# Designing a minibinder against a DNA repair methyltransferase

The target is methylated-DNA--[protein]-cysteine S-methyltransferase from Ligilactobacillus salivarius, or possibly one domain of it. Enzymes of this family repair DNA by transferring an alkyl group from a damaged base to one of their own cysteines.

The site spans a helix near the target's N-terminus, a short strand, neighbouring loops and a helix near the C-terminus. The binder is a 64-residue miniprotein with three helices and a short strand in its tail.

Target sequence: MKKKNIGNVVLEKTVQWLDDYFKGNKPLIKDLPIKFKGTEFQLKVWNELLKIPYGSTISYKELGKIIFGEKNISSQAIGRAVSKNKLLVIVPCHRVIGSKGDLVGYAGGIDRKKYLLDHEK

Starting binder: ESELDKIKKKMKKRGLSKSEIQSIISKLKKLLKKAKGNKKGEEAIFDAMIGLVNPDSPFFEFLQ

Co-folded model of the target and the binder:
């Protein structure tokens, strides 16, 4: 009626978001009421993932440079944080690739990561 | 099949009513039907939903 369980609302909106995504409509992540919970480092990485545009990619090195802003970038630490994202597709960890274009580190497997990237072209 | 049952069970554990679960599952089944014949798309849909309903997930902390 007027007041709904917020978890129910999130689930309904997410199913609609996924429907739009697979139709090719480029739905906006900001339309989903997502709240991250994790370490300060994870939050920095995951919030930066949300900024990667549909159809774009960024390397682990570039992502680390944006977050740390420093010369000594730990791509391995970035990769570990990216791999801890459990909200696949919606939080675009699939848009982070190796410096040579390699798809290492995706929790859903390389074939699924390639599929998502191809879908966005 | 078994992925859908996992999602149902986790939604119930998170306090959704039977009618709320059925509504969401009905919409999810329609989405999965559109992905018929595209196994990678179907798997990606399940990945997203499993991540969302997982109580250990850092992304479903709106219930307070």

All structures here are computed rather than measured, so read every effect on binding as a prediction. Each mutant carries changes to the binder and is compared with the parent sequence, meaning the best design up to that point.

## Helices 2 and 3 and the loop between them

The L31R mutant underperforms in silico. In the parent sequence, this helix 2 leucine rests against the target's L18 and D19. Arginine forms a salt bridge with D19 and reaches F22, but leaves L18 and brings its positive charge near the target's K23. The binder's K34 also loses its own bridge to D19. The likely lesson is that relocating a salt bridge does not pay for a lost hydrophobic contact.

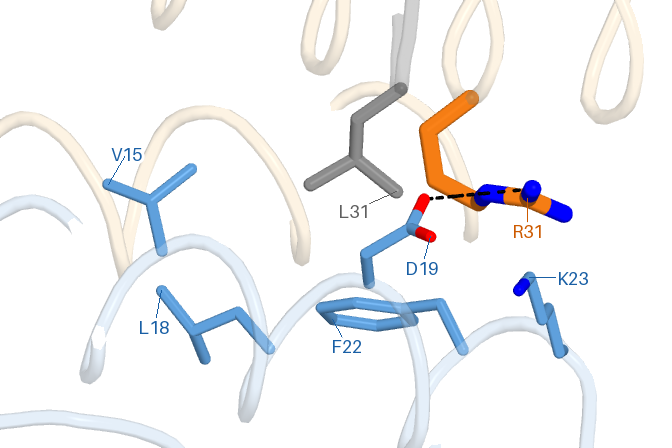
L31R near the target's L18, D19, F22 and K23, with the old side chain in gray, the new one in orange and target residues in blue. Only one of the repeated predictions is pictured each time, with dashes for its possible hydrogen bonds; the description keeps to bonds found in a majority of the models.

With L52F, predicted binding is essentially unchanged. The helix 3 leucine sits among the target's V10, L11, T14 and L87. Phenylalanine keeps that setting but exchanges L11 for I90, suggesting that this largely nonpolar patch accepts a ring without rewarding it.

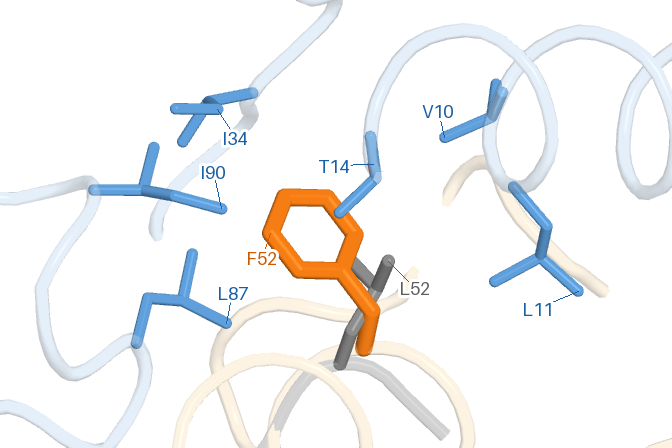
L52F among the target's V10, L11, T14, L87 and I90.

E20Y ranks about level with the parent sequence. The glutamate, on helix 2, lies against the target's N8. Tyrosine retains that contact, reaches L11 and hydrogen-bonds to the backbone at G7 and N8. Meanwhile the binder's L16 slips off N8, which may offset the additions.

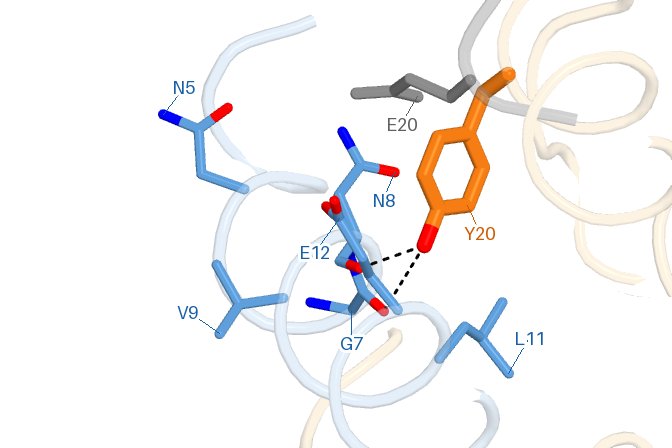
E20Y beside the target's G7, N8 and L11.

For V53Y, the modelled interaction gets weaker. Both valine and tyrosine touch only the target's L11 from this helix 3 position, so the contacts do not explain the decline. The much larger side chain may simply be awkward to accommodate.

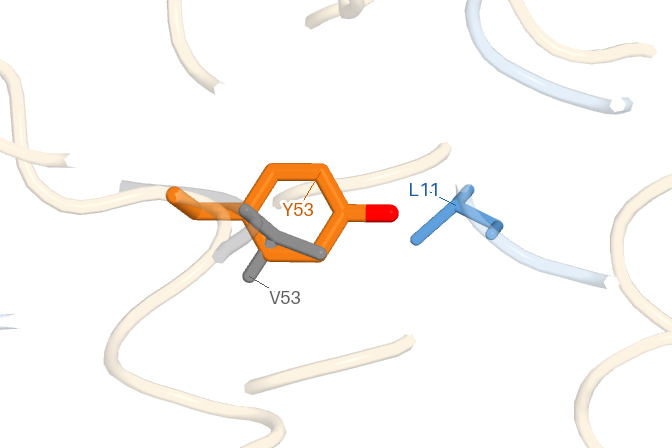
V53Y next to the target's L11.

N38T leaves computed binding about where it was. From the loop before helix 3, asparagine lies against the target's Y115 and hydrogen-bonds to it, whereas threonine only grazes it. Elsewhere, the binder's E61 gains a salt bridge to the target's K37, and its L52 leaves L87. The hydrogen bond from position 38 appears dispensable.

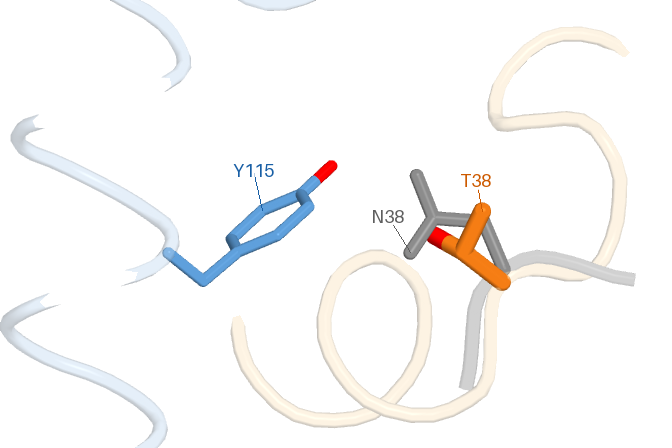
N38T next to the target's Y115.

The double mutant A48F with L52F ranks far lower, and its placement on the target is too uncertain to read contacts from. In the parent sequence, A48 on helix 3 nestles against the target's L18, V89 and I90, one turn from L52. Because L52F alone is tolerated, suspicion falls on A48F or on the pairing. There is probably too little room for a ring at position 48, or for two rings together.

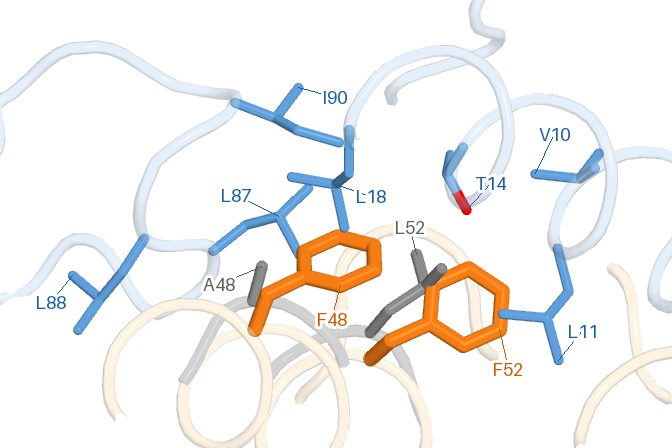
A48F and L52F with the target's V10, L11, T14, L18, L87, L88 and I90.

## The binder's strand and the helical contacts

E61D makes no appreciable difference in silico. Glutamate in the binder's strand lies along the target's K37, while the shorter aspartate contacts K35 and forms a salt bridge there. With a target lysine available in either direction, either acid seems to suit.

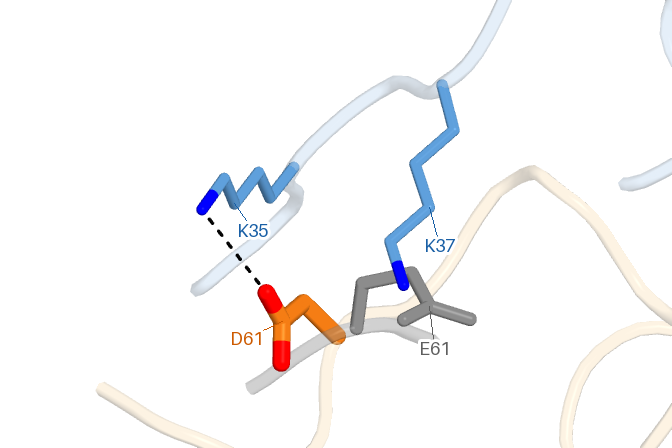
E61D with the target's K35 and K37.

Predicted binding also holds steady with E20S. Serine replaces the glutamate's packing against the target's N8 with a hydrogen bond, and the binder's L16 again loses touch with N8. Since glutamate, tyrosine and serine perform alike, neither size nor charge seems to matter much here.

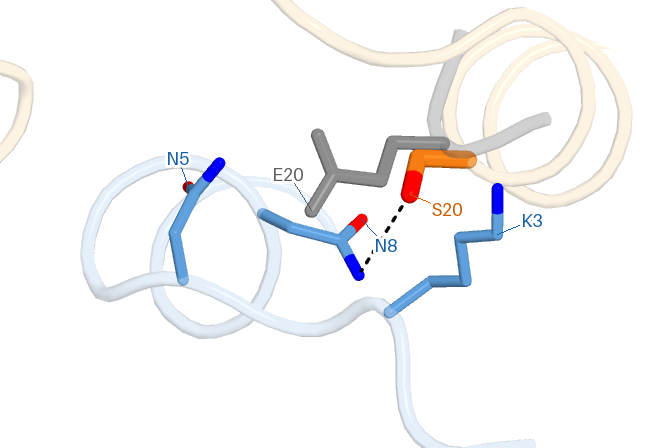
E20S near the target's K3, N5 and N8.

F60L performs much like the parent sequence in silico. This strand phenylalanine only brushes the target's K35. Leucine instead meets V10, while the binder's L63 comes away from the target's I6. One nonpolar contact replaces another, with no evident net benefit.

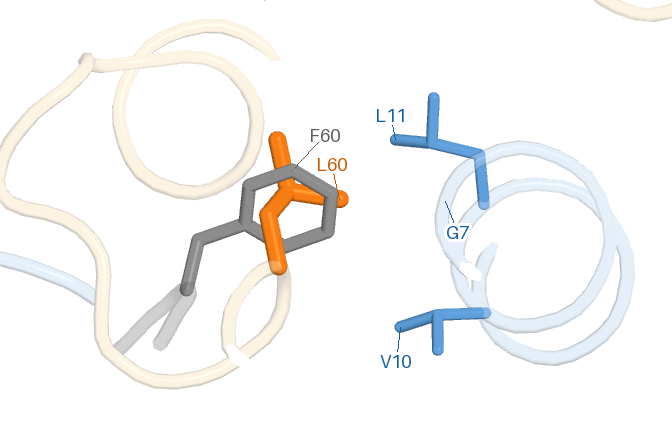
F60L near the target's G7, V10 and L11.

When M49E is combined with F59M, computed binding goes down sharply, and no reliable bound arrangement emerges. In the parent sequence, M49 on helix 3 covers the target's V15 and L18. F59, in the loop before the strand, lies among the target's I34, F36, W46, N85, K86 and L87. Placing a carboxylate against V15 and L18 would plausibly be costly, because it sheds water without finding a partner. Neither change is tested alone, however, so the cause remains open.

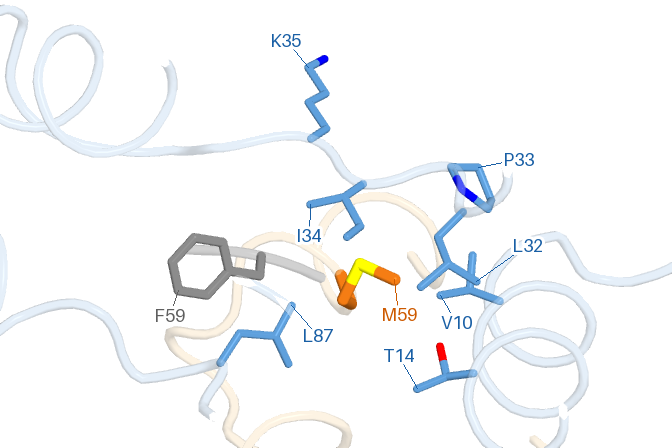
F59M, with the mutant laid onto the earlier design's pose, near the target's V10, T14, I34, K35 and L87.

The L31I mutant keeps roughly the same rank. Isoleucine preserves leucine's contacts with the target's L18 and D19 and adds F22, although the binder's M49 and L52 lose L18 and L87, respectively. Set beside L31R, this suggests that position 31 is better filled by a nonpolar side chain that stays on L18.

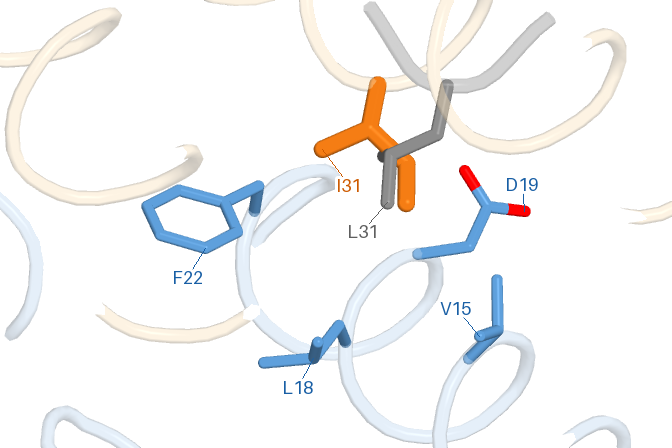
L31I with the target's V15, L18, D19 and F22.

## The loop before the binder's strand

With F59Q, predicted binding is greatly improved. Glutamine gives up the ring's contacts with the target's I34, F36, K86 and L87 but stays against W46 and N85. It hydrogen-bonds to N85 and to the backbone of K86, while its own backbone pairs with that of the target's K37.

The neighbouring residues shift too. The binder's F60 now rests on the target's L87, and its E61 makes a backbone hydrogen bond with K35. A reasonable inference is that the amide satisfies polar groups that phenylalanine could only cover, while letting the binder's strand pair more closely with the target's. F59Q is carried forward into the parent sequence.

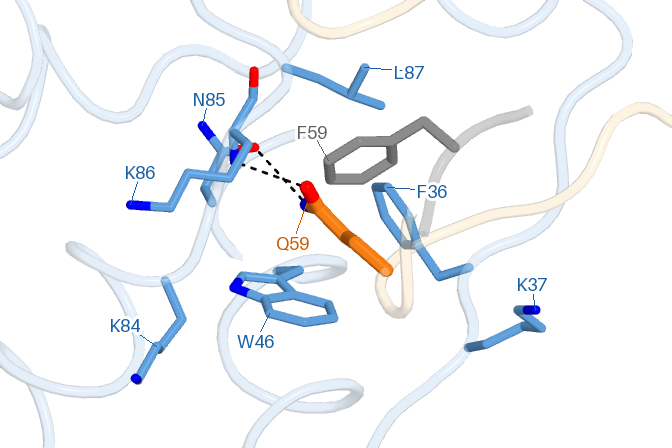
F59Q, with the old binder laid onto the new pose, among the target's F36, K37, W46, N85, K86 and L87.

## The faces meeting the target's terminal helices

K40I neither strengthens nor weakens the modelled interaction noticeably. Near the start of helix 3, lysine lies against the target's D111 and Y115. Isoleucine keeps both and adds R112, while the binder's N38 loses its hold on Y115. A positive charge at position 40 seems unnecessary despite the nearby aspartate.

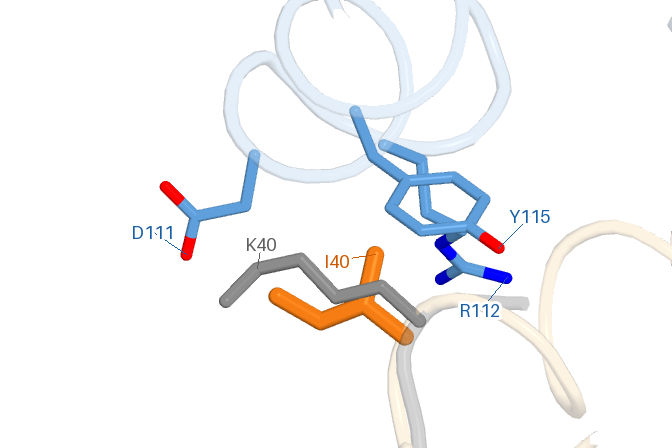
K40I beside the target's D111, R112 and Y115.

Together, L16F and I24T rank lower than the parent sequence. L16, in the loop before helix 2, touches the target's N5, G7 and N8; phenylalanine keeps only G7 and reaches L11. On helix 2, I24 contacts the target's N8 and L11, and threonine retains only L11. The binder's V53 and F62 also lose the target's L11 and I6, respectively. The fit along the target's first helix may be looser, though neither change can be blamed individually.

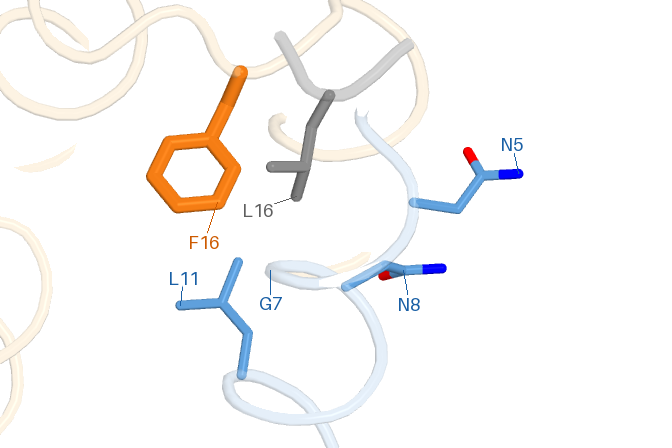
L16F near the target's N5, G7, N8 and L11.

The mutant carrying G41R and A44N outperforms the parent sequence in silico. The original glycine and alanine, both on helix 3, make only glancing contact with the target. Arginine stretches across the target's F22 and Y115 and hydrogen-bonds to Y115, while asparagine settles against V89 and L116. The binder's L31 also gains the target's V15. The longer side chains probably fill unused space, but their separate contributions are unknown. Both changes join F59Q in the parent sequence.

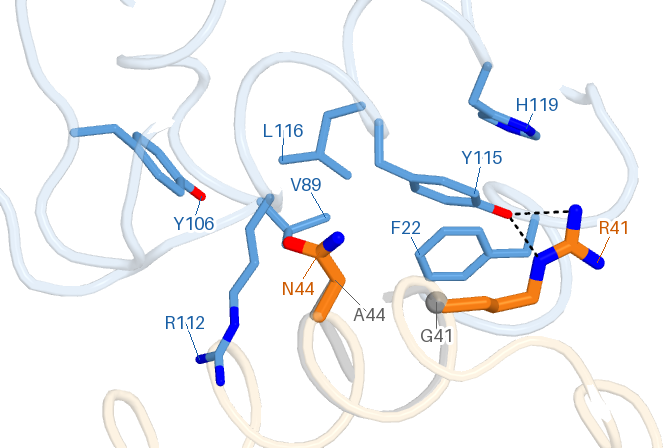
G41R and A44N with the target's F22, V89, Y115 and L116.

When L16F and I24T are applied to this updated parent sequence, computed binding goes down again. This time phenylalanine keeps all of leucine's partners, the target's N5, G7 and N8, and adds L11. Threonine stays on L11 and replaces isoleucine's packing on N8 with a hydrogen bond. The binder's G15 loses a backbone hydrogen bond to the target's N5, but the contacts otherwise offer little explanation. The pair is disfavored in both backgrounds.

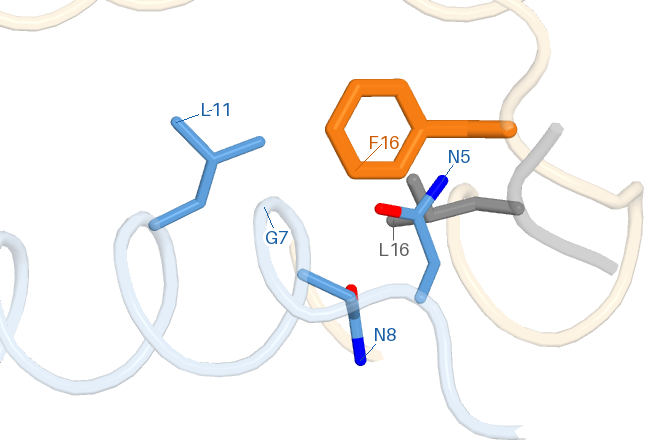
L16F with the target's N5, G7, N8 and L11.

## The assembled interface

The best design carries G41R, A44N and F59Q. It ranks far higher than the starting binder in predicted binding, and its interface is modelled with confidence.

Final binder: ESELDKIKKKMKKRGLSKSEIQSIISKLKKLLKKAKGNKKREENIFDAMIGLVNPDSPQFEFLQ

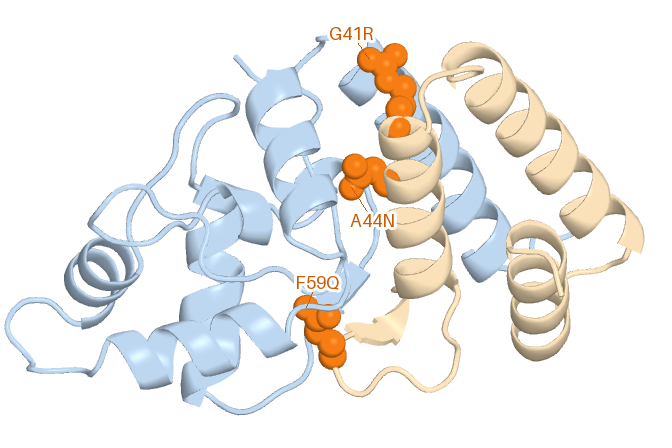
The whole final complex, with the target in pale blue, the binder in pale orange and the side chains that differ from the start as orange spheres.

## What the predictions favor for this target

The predictions favor a nonpolar centre flanked by well-placed polar groups. The binder's L31, A48, M49, L52 and V53 cover the target's first helix and the nearby L87 and V89. Leucine or isoleucine serves at position 31, and leucine or phenylalanine at 52, while small side chains look safest at 48 and 53.

The clearest preference is for glutamine at binder position 59, where it hydrogen-bonds to the target's N85 and K86 backbone beside the paired strands. Arginine at 41 and asparagine at 44 are favored as a pair, facing the target's F22, V89, Y115 and L116. The binder's E43 and D47 retain salt bridges to the target's R112, though their importance is untested. Binder positions 20, 38, 40, 60 and 61 tolerate the alternatives tried.

The models argue against arginine at 31, tyrosine at 53, and the pairs A48F with L52F, M49E with F59M, and L16F with I24T. On this surface, an added ring or salt bridge is not enough to improve predicted binding: the side chain must suit both the space and the polarity of the patch it meets.